An arginine stands out from a glutamate-rich helix on the target, a GCN5 family N-acetyltransferase from Fusobacteriaceae. The binder is a nanobody. All structures and outcomes here come from prediction, not experiment.

Target: MKIRQIEAGDAEKFLRMLKKLDSETEFMMYEPGERRTTLEEQREIIERVQKNGDPVFLVENEEEIVGFLGGRRGTFNRVKHTVYIAMGIVEGYRGQGIGRKLMEQLDRWNVENDISRSELTVMCHNERAVSLYEGMGYQIEGRRKKSLLVDGRFVDEYYMGKTY

Starting nanobody: QVQLQESGGGLVQAGGSLKLSCTASGLDSNINSMGWFRQIARKKREFVASILLKSGSTNYLDSVKGRFIISRDDAKNTLYLQMNSLKPEDTAVYYCAAIELGIFDPPPEGNNYWGQGTQVTVSS

Computed backbone of the complex, before any changes:
């Protein structure tokens, strides 16, 4: 199992993994089938990520992508020190310390790239993810009430941040 | 700052054609796609068509392929939707959108921009 940065050639495998995650869990933003990104769109998005220097790490197992941690750097001068992140791991690979390894890789990248603030949103009832982020030094900075509608129910999210 | 204004809607008989326009101003560098969505009464907004700003690659809802053509005039910052062979089920409010396609999730709130919409009504 290998952690590496995304490349444009990964577009098909990455898109397949994202669609699998959409269907496996309620913690992804897209509902099953809602992601309409085409292969060509995904490739162009990855090329933009590479040009912008955004951190997107993949977990590869036996030539399949089974997880990711991606970040989007702030684009304006006042926020270029920040990164907003999201992470997903395919069912069957969870609970094996992969999330922690991805977060450690991000921490190294953040320091090397002069990031002073890493931030995310997470559903409040996603206790495993919240615990992982707290264990990595993230703190809850706020609660977004009713920010999502999931299976007919409103769900709150935490804003979490880590400073370096 | 980003502003989108649609025009070109109206009433047309089945089998007819309409061309929608959307003028855009204030697009920021994160916007990588523009598109059209539609909303039929009491339903959620439905994707219709999109075009990548860099490559010009297009994407269409299956039910409109071959009938609708999305295009863009970069010099005028204007997006078009040519709608041919219109059917009563195409009746909807059509919205122009400026979109940041994200690497793994929809963009955070406030990163997509929408016009006010233009009504298209197709009579039988």
């Amino acid at each position: 199992m290998k952690i590496r940065q995304i490349e444009a050639g990964d577009a098909e495998k990455f898109l397949r993994m994202l669609k699998k995650l959409d269907s496996e869990t309620e913690f992804m933003m897209y509902e099953p089938g809602e992601r309409r990104t085409t292969l060509e769109e995904q490739r162009e998005i990855i090329e933009r990520v590479q040009k912008n220097g955004d951190p997107v790490f993949l977990v590869e197992n036996e030539e399949e992508i089974v997880g990711f941690l991606g970040g989007r750097r702030g684009t304006f001068n006042r926020v270029k020190h920040t990164v907003y992140i999201a992470m997903g791991i395919v069912e069957g690979y969870r609970g094996q310390g992969i999330g922690r390894k991805l977060m450690e890789q991000l921490d190294r990248w953040n320091v090397e790239n002069d990031i002073s603030r890493s931030e995310l949103t997470v559903m409040c009832h996603n206790e495993r993810a919240v615990s992982l982020y707290e264990g990595m030094g993230y703190q809850i900075e706020g609660r977004r009430k009713k920010s999502l509608l999931v299976d007919g129910r409103f769900v709150d999210e935490y804003y979490m941040g880590k400073t370096y | 700052q980003v502003q989108l204004q649609e025009s070109g809607g109206g009433l047309v008989q089945a089998g007819g054609s309409l061309k929608l326009s959307c003028t855009a101003s204030g697009l920021d560098s994160n916007i990588n796609s523009m598109g059209w969505f539609r909303q039929i009464a009491r339903k959620k907004r439905e994707f219709v068509a999109s075009i990548l700003l860099k490559s010009g690659s297009t994407n269409y809802l299956d039910s409109v392929k071959g009938r609708f053509i999305i295009s863009r005039d970069d010099a005028k910052n204007t997006l078009y939707l040519q709608m041919n062979s219109l059917k009563p089920e195409d009746t909807a409010v059509y919205y122009c959108a400026a979109i940041e396609l994200g690497i793994f999730d929809p963009p955070p709130e406030g990163n997509n921009y929408w016009g006010q919409g233009t009504q298209v009504t197709v009579s039988s």

Numbering is sequential along each chain, not by an antibody scheme. At the start, the nanobody's E100 pairs with that arginine, R48. Its CDR2 loop faces the target's E40, E41 and E44, while CDR3 reaches hydrophobic residues nearby. Each mutant alters the baseline, the best nanobody so far.

## Mutant 1

Problem: Characterise the effect of S57R/P106V on binding.

Solution: Unfavourable: predicted binding suffers. R57 stays against the target's E40 but loses serine's hydrogen bond and forms no salt bridge, despite the opposite charges. V106 gives up proline's packing on the target's M29 and Y30. Either loss could matter.

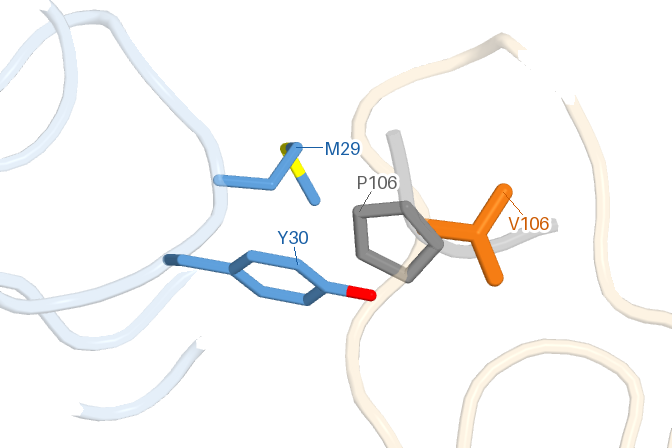
P106V near the target's M29 and Y30, with the old side chain gray, the new one orange and target residues blue. Only one of the repeated predictions is pictured each time, with dashes for its possible hydrogen bonds; the discussion ignores those that don't recur across predictions.

## Mutant 2

Problem: Would L101P/F104Y/D105S disrupt binding?

Solution: Yes, modelled binding weakens. P101 keeps the target's I45 but leaves E41, and S105 loses aspartate's contact with the target's M29. Y104 trades the target's G70 for L18, bringing a hydroxyl into greasy surroundings that may not suit it.

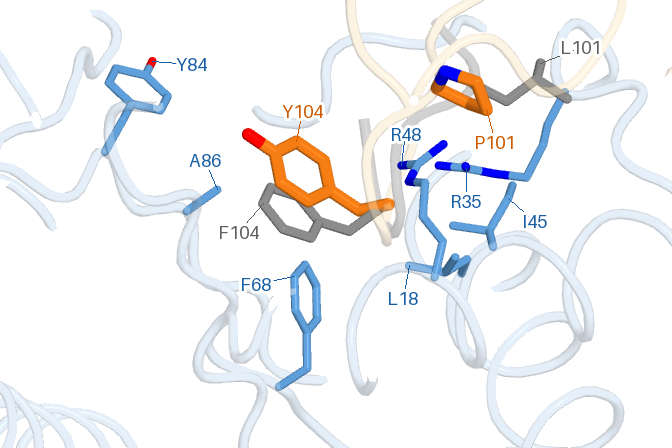
F104Y and L101P with the target's L18, I45, R48, F68 and A86.

## Mutant 3

Problem: Is S55D/F104V predicted to strengthen or weaken binding?

Solution: Predicted to strengthen it, so this becomes the baseline. V104 lies on the target's G71, R72 and Y84, whereas phenylalanine reached F68, G70 and A86. A compact side chain may sit better against these strands. D55 loses serine's hydrogen bond to the target's E44, but the nanobody's K54 gains a salt bridge to E47, and its D105 a hydrogen bond to Y30. Neither change is tested alone.

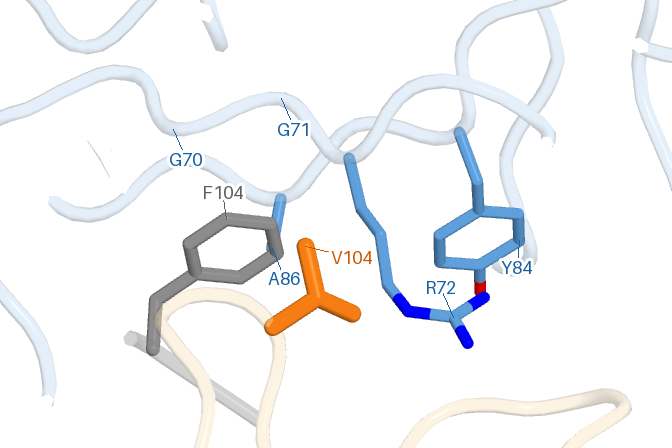
F104V with the target's G71, R72 and Y84, the old binder laid onto the new pose.

## Mutant 4

Problem: If we swap in L52Y/N59Y, does the binder hold on any differently?

Solution: Yes, its predicted hold is far weaker. In the baseline, L52 rests on the target's E41 and E44, and N59 hydrogen-bonds to the backbone of the target's R36. Two bulky rings may not fit here, but the mutant cannot be placed reliably enough to tell.

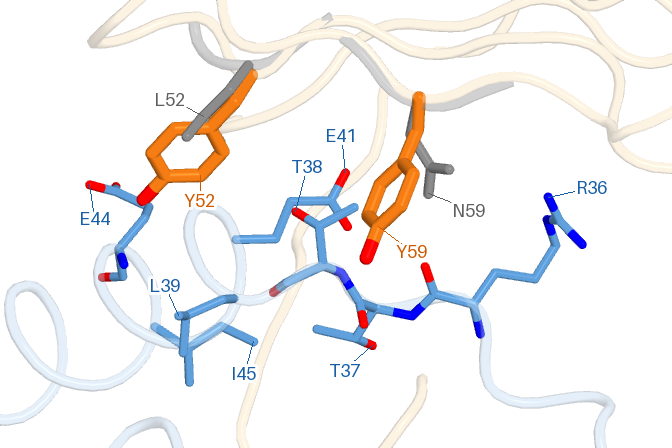
N59Y/L52Y laid onto the earlier pose, near the target's R36, T38, E41 and E44.

## Mutant 5

Problem: What effect does N32L/P106Y have on binding?

Solution: Very unfavourable: computed binding drops sharply. L32 nestles against the target's E44, I45 and R48, where asparagine made little contact. Y106 moves from the target's M29 to Y84, displacing the nanobody's P108. The new contacts do not explain the drop, though losing proline may loosen CDR3.

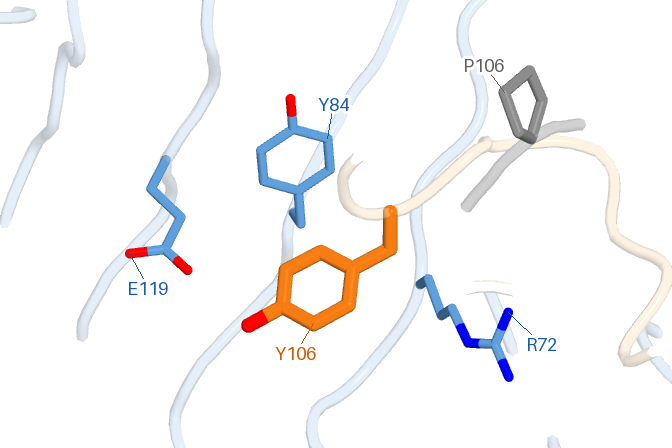
P106Y with the target's R72, Y84 and E119, the old binder laid onto the new pose.

## Mutant 6

Problem: Would N32S/K54S/D105P disrupt binding?

Solution: Yes, severely, by prediction. S32 meets the target's R48, but S54 exchanges the salt bridge to E47 for a hydrogen bond to E44. P105 abandons the target's Y30, and the nanobody's E109 loses its salt bridge to R72. Proline may force CDR3 into a less suitable shape.

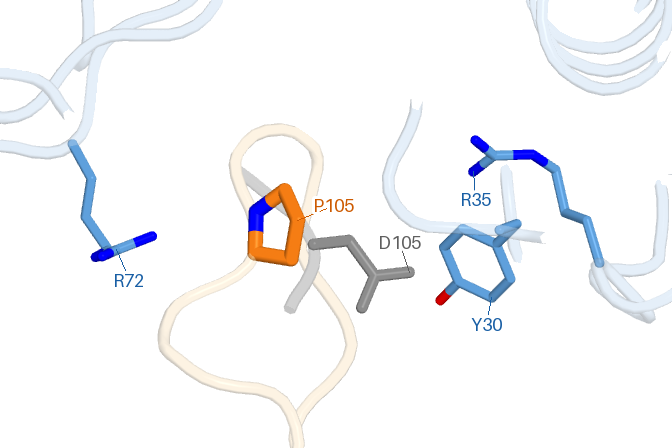
D105P with the target's Y30, R35 and R72.

## Mutant 7

Problem: Is D105F/P108M/E109Q predicted to strengthen or weaken binding?

Solution: Neither; it stays about the same, and the baseline stands. The three positions lose their contacts with the target's Y30, Y84 and R72, respectively. The nanobody's V104 gains packing on G70 and A86, which may compensate, or the lost contacts may contribute little.

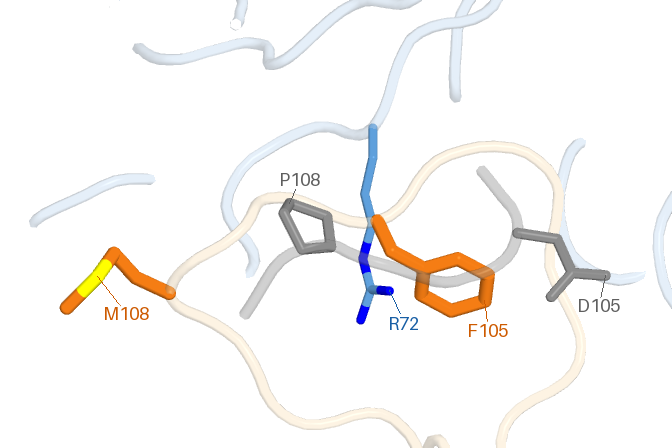
D105F and P108M near the target's R72, the old binder laid onto the new pose.

## Mutant 8

Problem: With K54S/P107Y swapped in, does the binder hold on any differently?

Solution: Yes, its modelled grip loosens. S54 again hydrogen-bonds to the target's E44 in place of the salt bridge to E47. Y107 loses proline's packing on the target's R72 and only grazes R144. Lysine plausibly suits the acidic helix better, though K54S is never isolated.

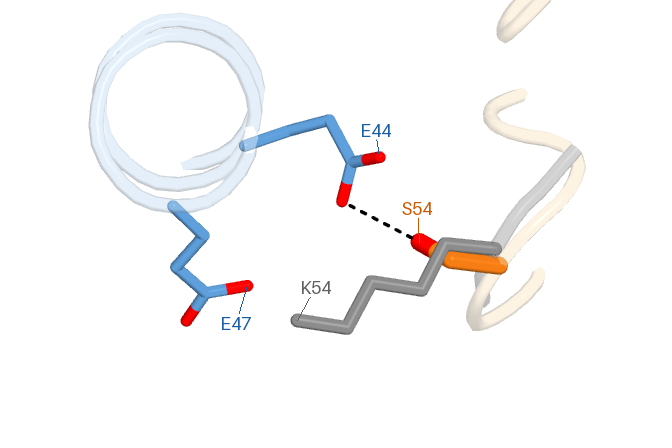
K54S with the target's E44 and E47.

## Mutant 9

Problem: Characterise the effect of N32H/D105V on binding.

Solution: Very unfavourable: predicted binding suffers greatly. Histidine adds bulk beside the target's E44 and R48, and valine cannot make aspartate's hydrogen bond to the target's Y30. No trustworthy arrangement emerges, so the cause remains open.

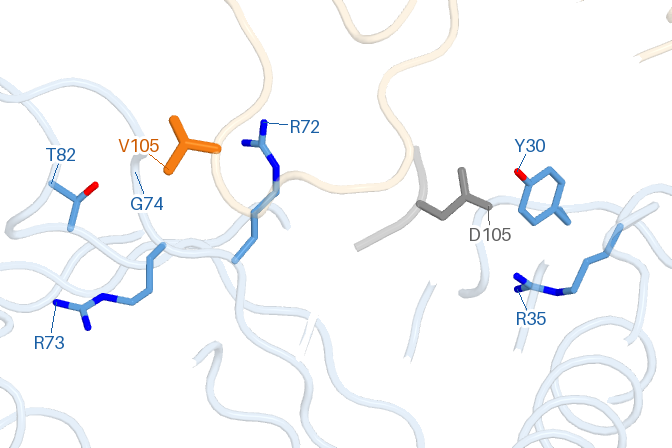
D105V laid onto the earlier pose, near the target's Y30, R35 and R72.

## Mutant 10

Problem: Would E100L/D105Y/P107D disrupt binding?

Solution: Yes, computed binding is far weaker. L100 forfeits glutamate's salt bridges to the target's R48 and R72. Y105 touches the target's Y30 without the hydrogen bond, and D107 loses proline's contact with R72. Leaving both arginines short of polar partners may be costly.

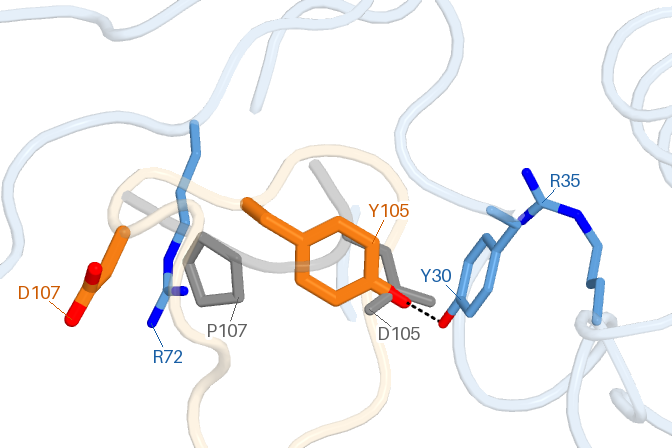
D105Y and P107D with the target's Y30, R35 and R72.

## Mutant 11

Problem: Is S29D/N30E/E100S predicted to strengthen or weaken binding?

Solution: Predicted to strengthen it, and all three changes carry forward. E30 takes over the salt bridges to the target's R48 and R72, while S100 hydrogen-bonds to R72. D29, like the serine before it, only brushes R48. The negative charge effectively moves from CDR3 to CDR1, so both arginines keep a partner, which may explain the contrast with mutant 10.

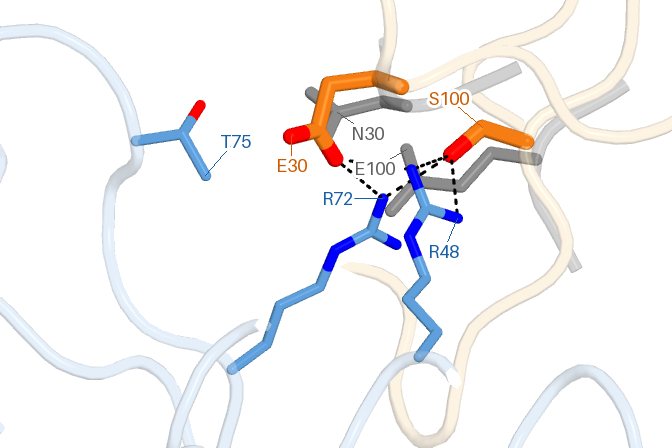
N30E and E100S with the target's R48, R72 and T75.

## Mutant 12

Problem: If we swap in N32E/L101F/V104L, does the binder hold on any differently?

Solution: Yes, it loses much of its predicted hold. E32 puts a negative charge where asparagine hydrogen-bonds to the target's E44. F101 and L104 enlarge side chains already resting on the target's helix and strands, respectively. Repulsion and crowding are only guesses, since the mutant's placement is uncertain.

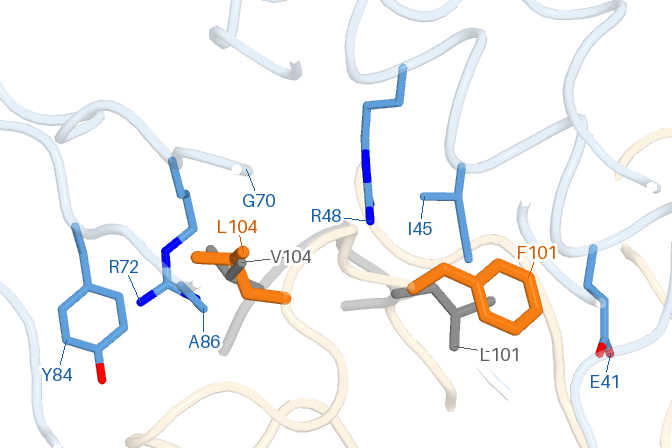
V104L and L101F with the target's E41, I45, G70, Y84 and A86.

## Mutant 13

Problem: What effect does G102L/D105L have on binding?

Solution: Unfavourable: modelled binding declines. L102 lies against the target's R72, which glycine scarcely reaches, but the nanobody's S100 loses its hydrogen bond there. L105 only skims the target's M29 and Y84, so its hydrophobic side chain probably gains little burial.

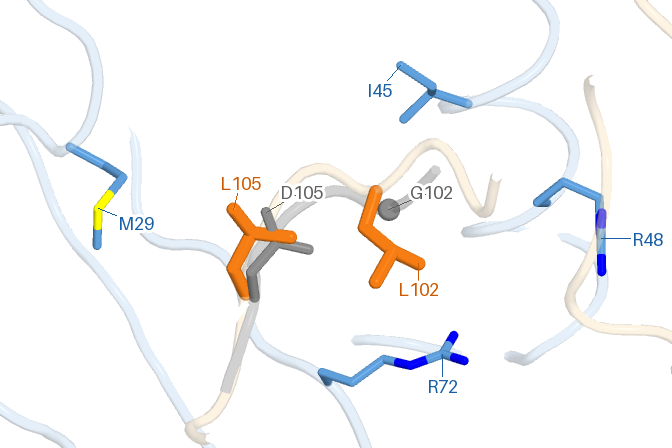
G102L/D105L with the target's M29, I45, R48 and R72.

## Mutant 14

Problem: Would G102L/I103L disrupt binding?

Solution: No, it enhances predicted binding and becomes the baseline. L102 again covers the target's R72. L103 keeps isoleucine's contacts with the target's F14, I45, V49 and V56 and adds F68, perhaps because branching farther from the backbone fits this pocket better. Mutant 13 shares G102L, so the difference comes from adding I103L, keeping D105, or both.

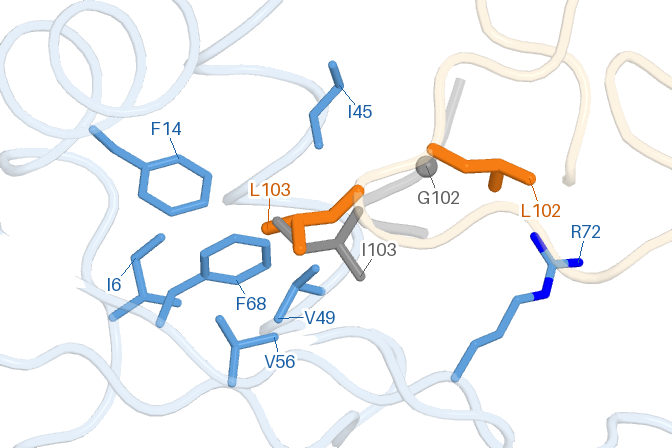
I103L and G102L with the target's F14, I45, V49, V56, F68 and R72.

## Mutant 15

Problem: Is E30D/I31L predicted to strengthen or weaken binding?

Solution: Predicted to weaken it greatly. D30 loses glutamate's salt bridge to the target's R72, perhaps because it is one carbon shorter. Both new residues hydrogen-bond through their backbones to the target's R48, but the nanobody shifts and its L103 leaves F68.

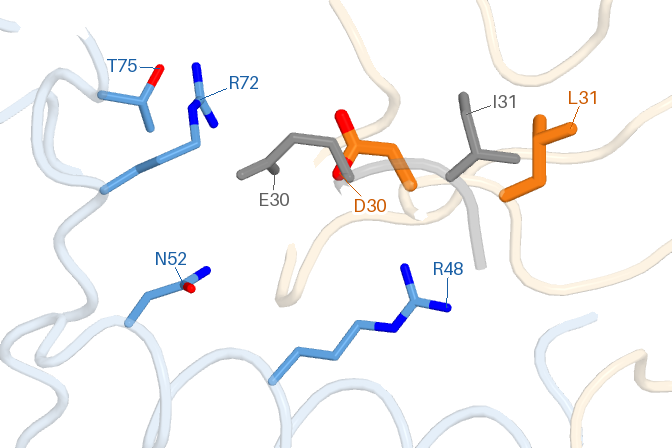
E30D/I31L with the target's R48, N52, R72 and T75.

## What the target favours

Mutant 14 is the best overall, with a confidently modelled interface and far better predicted binding than the start. It carries S29D/N30E/S55D/E100S/G102L/I103L/F104V.

Final nanobody: QVQLQESGGGLVQAGGSLKLSCTASGLDDEINSMGWFRQIARKKREFVASILLKDGSTNYLDSVKGRFIISRDDAKNTLYLQMNSLKPEDTAVYYCAAISLLLVDPPPEGNNYWGQGTQVTVSS

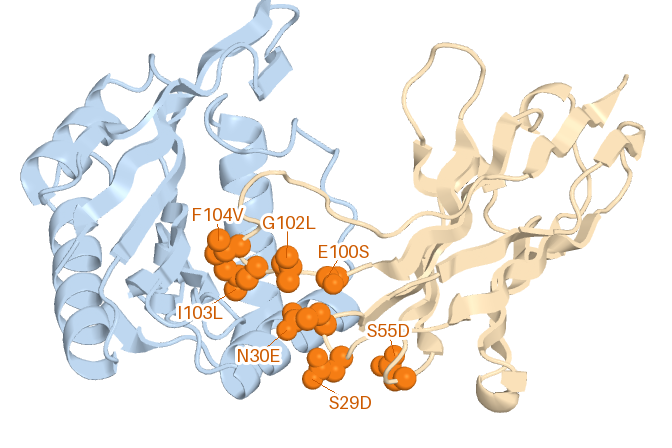
The final complex, with the target pale blue, the binder pale orange and side chains that differ from the start as orange spheres.

The predictions favour a hydrophobic CDR3 core: L101 on the target's helix, L102 over R72, L103 in the pocket between F14, I45, V49, V56 and F68, and a compact V104 on the strands. Prolines at nanobody positions 106 and 107 extend the packing along the target's Y84.

Around this core, they favour complementary charges, with the nanobody's E30 reaching R72, K54 meeting E47 and E109 meeting R144. In CDR2, L52 and the small polar S50 and N59 suit the acidic helix and the loop before it.

The predictions argue against tyrosines at nanobody positions 52 and 59, replacing N32, P106 or P107, shortening E30, and removing the acid at 100 without supplying another nearby. Every mutant combines changes, so these preferences for single positions remain inferences.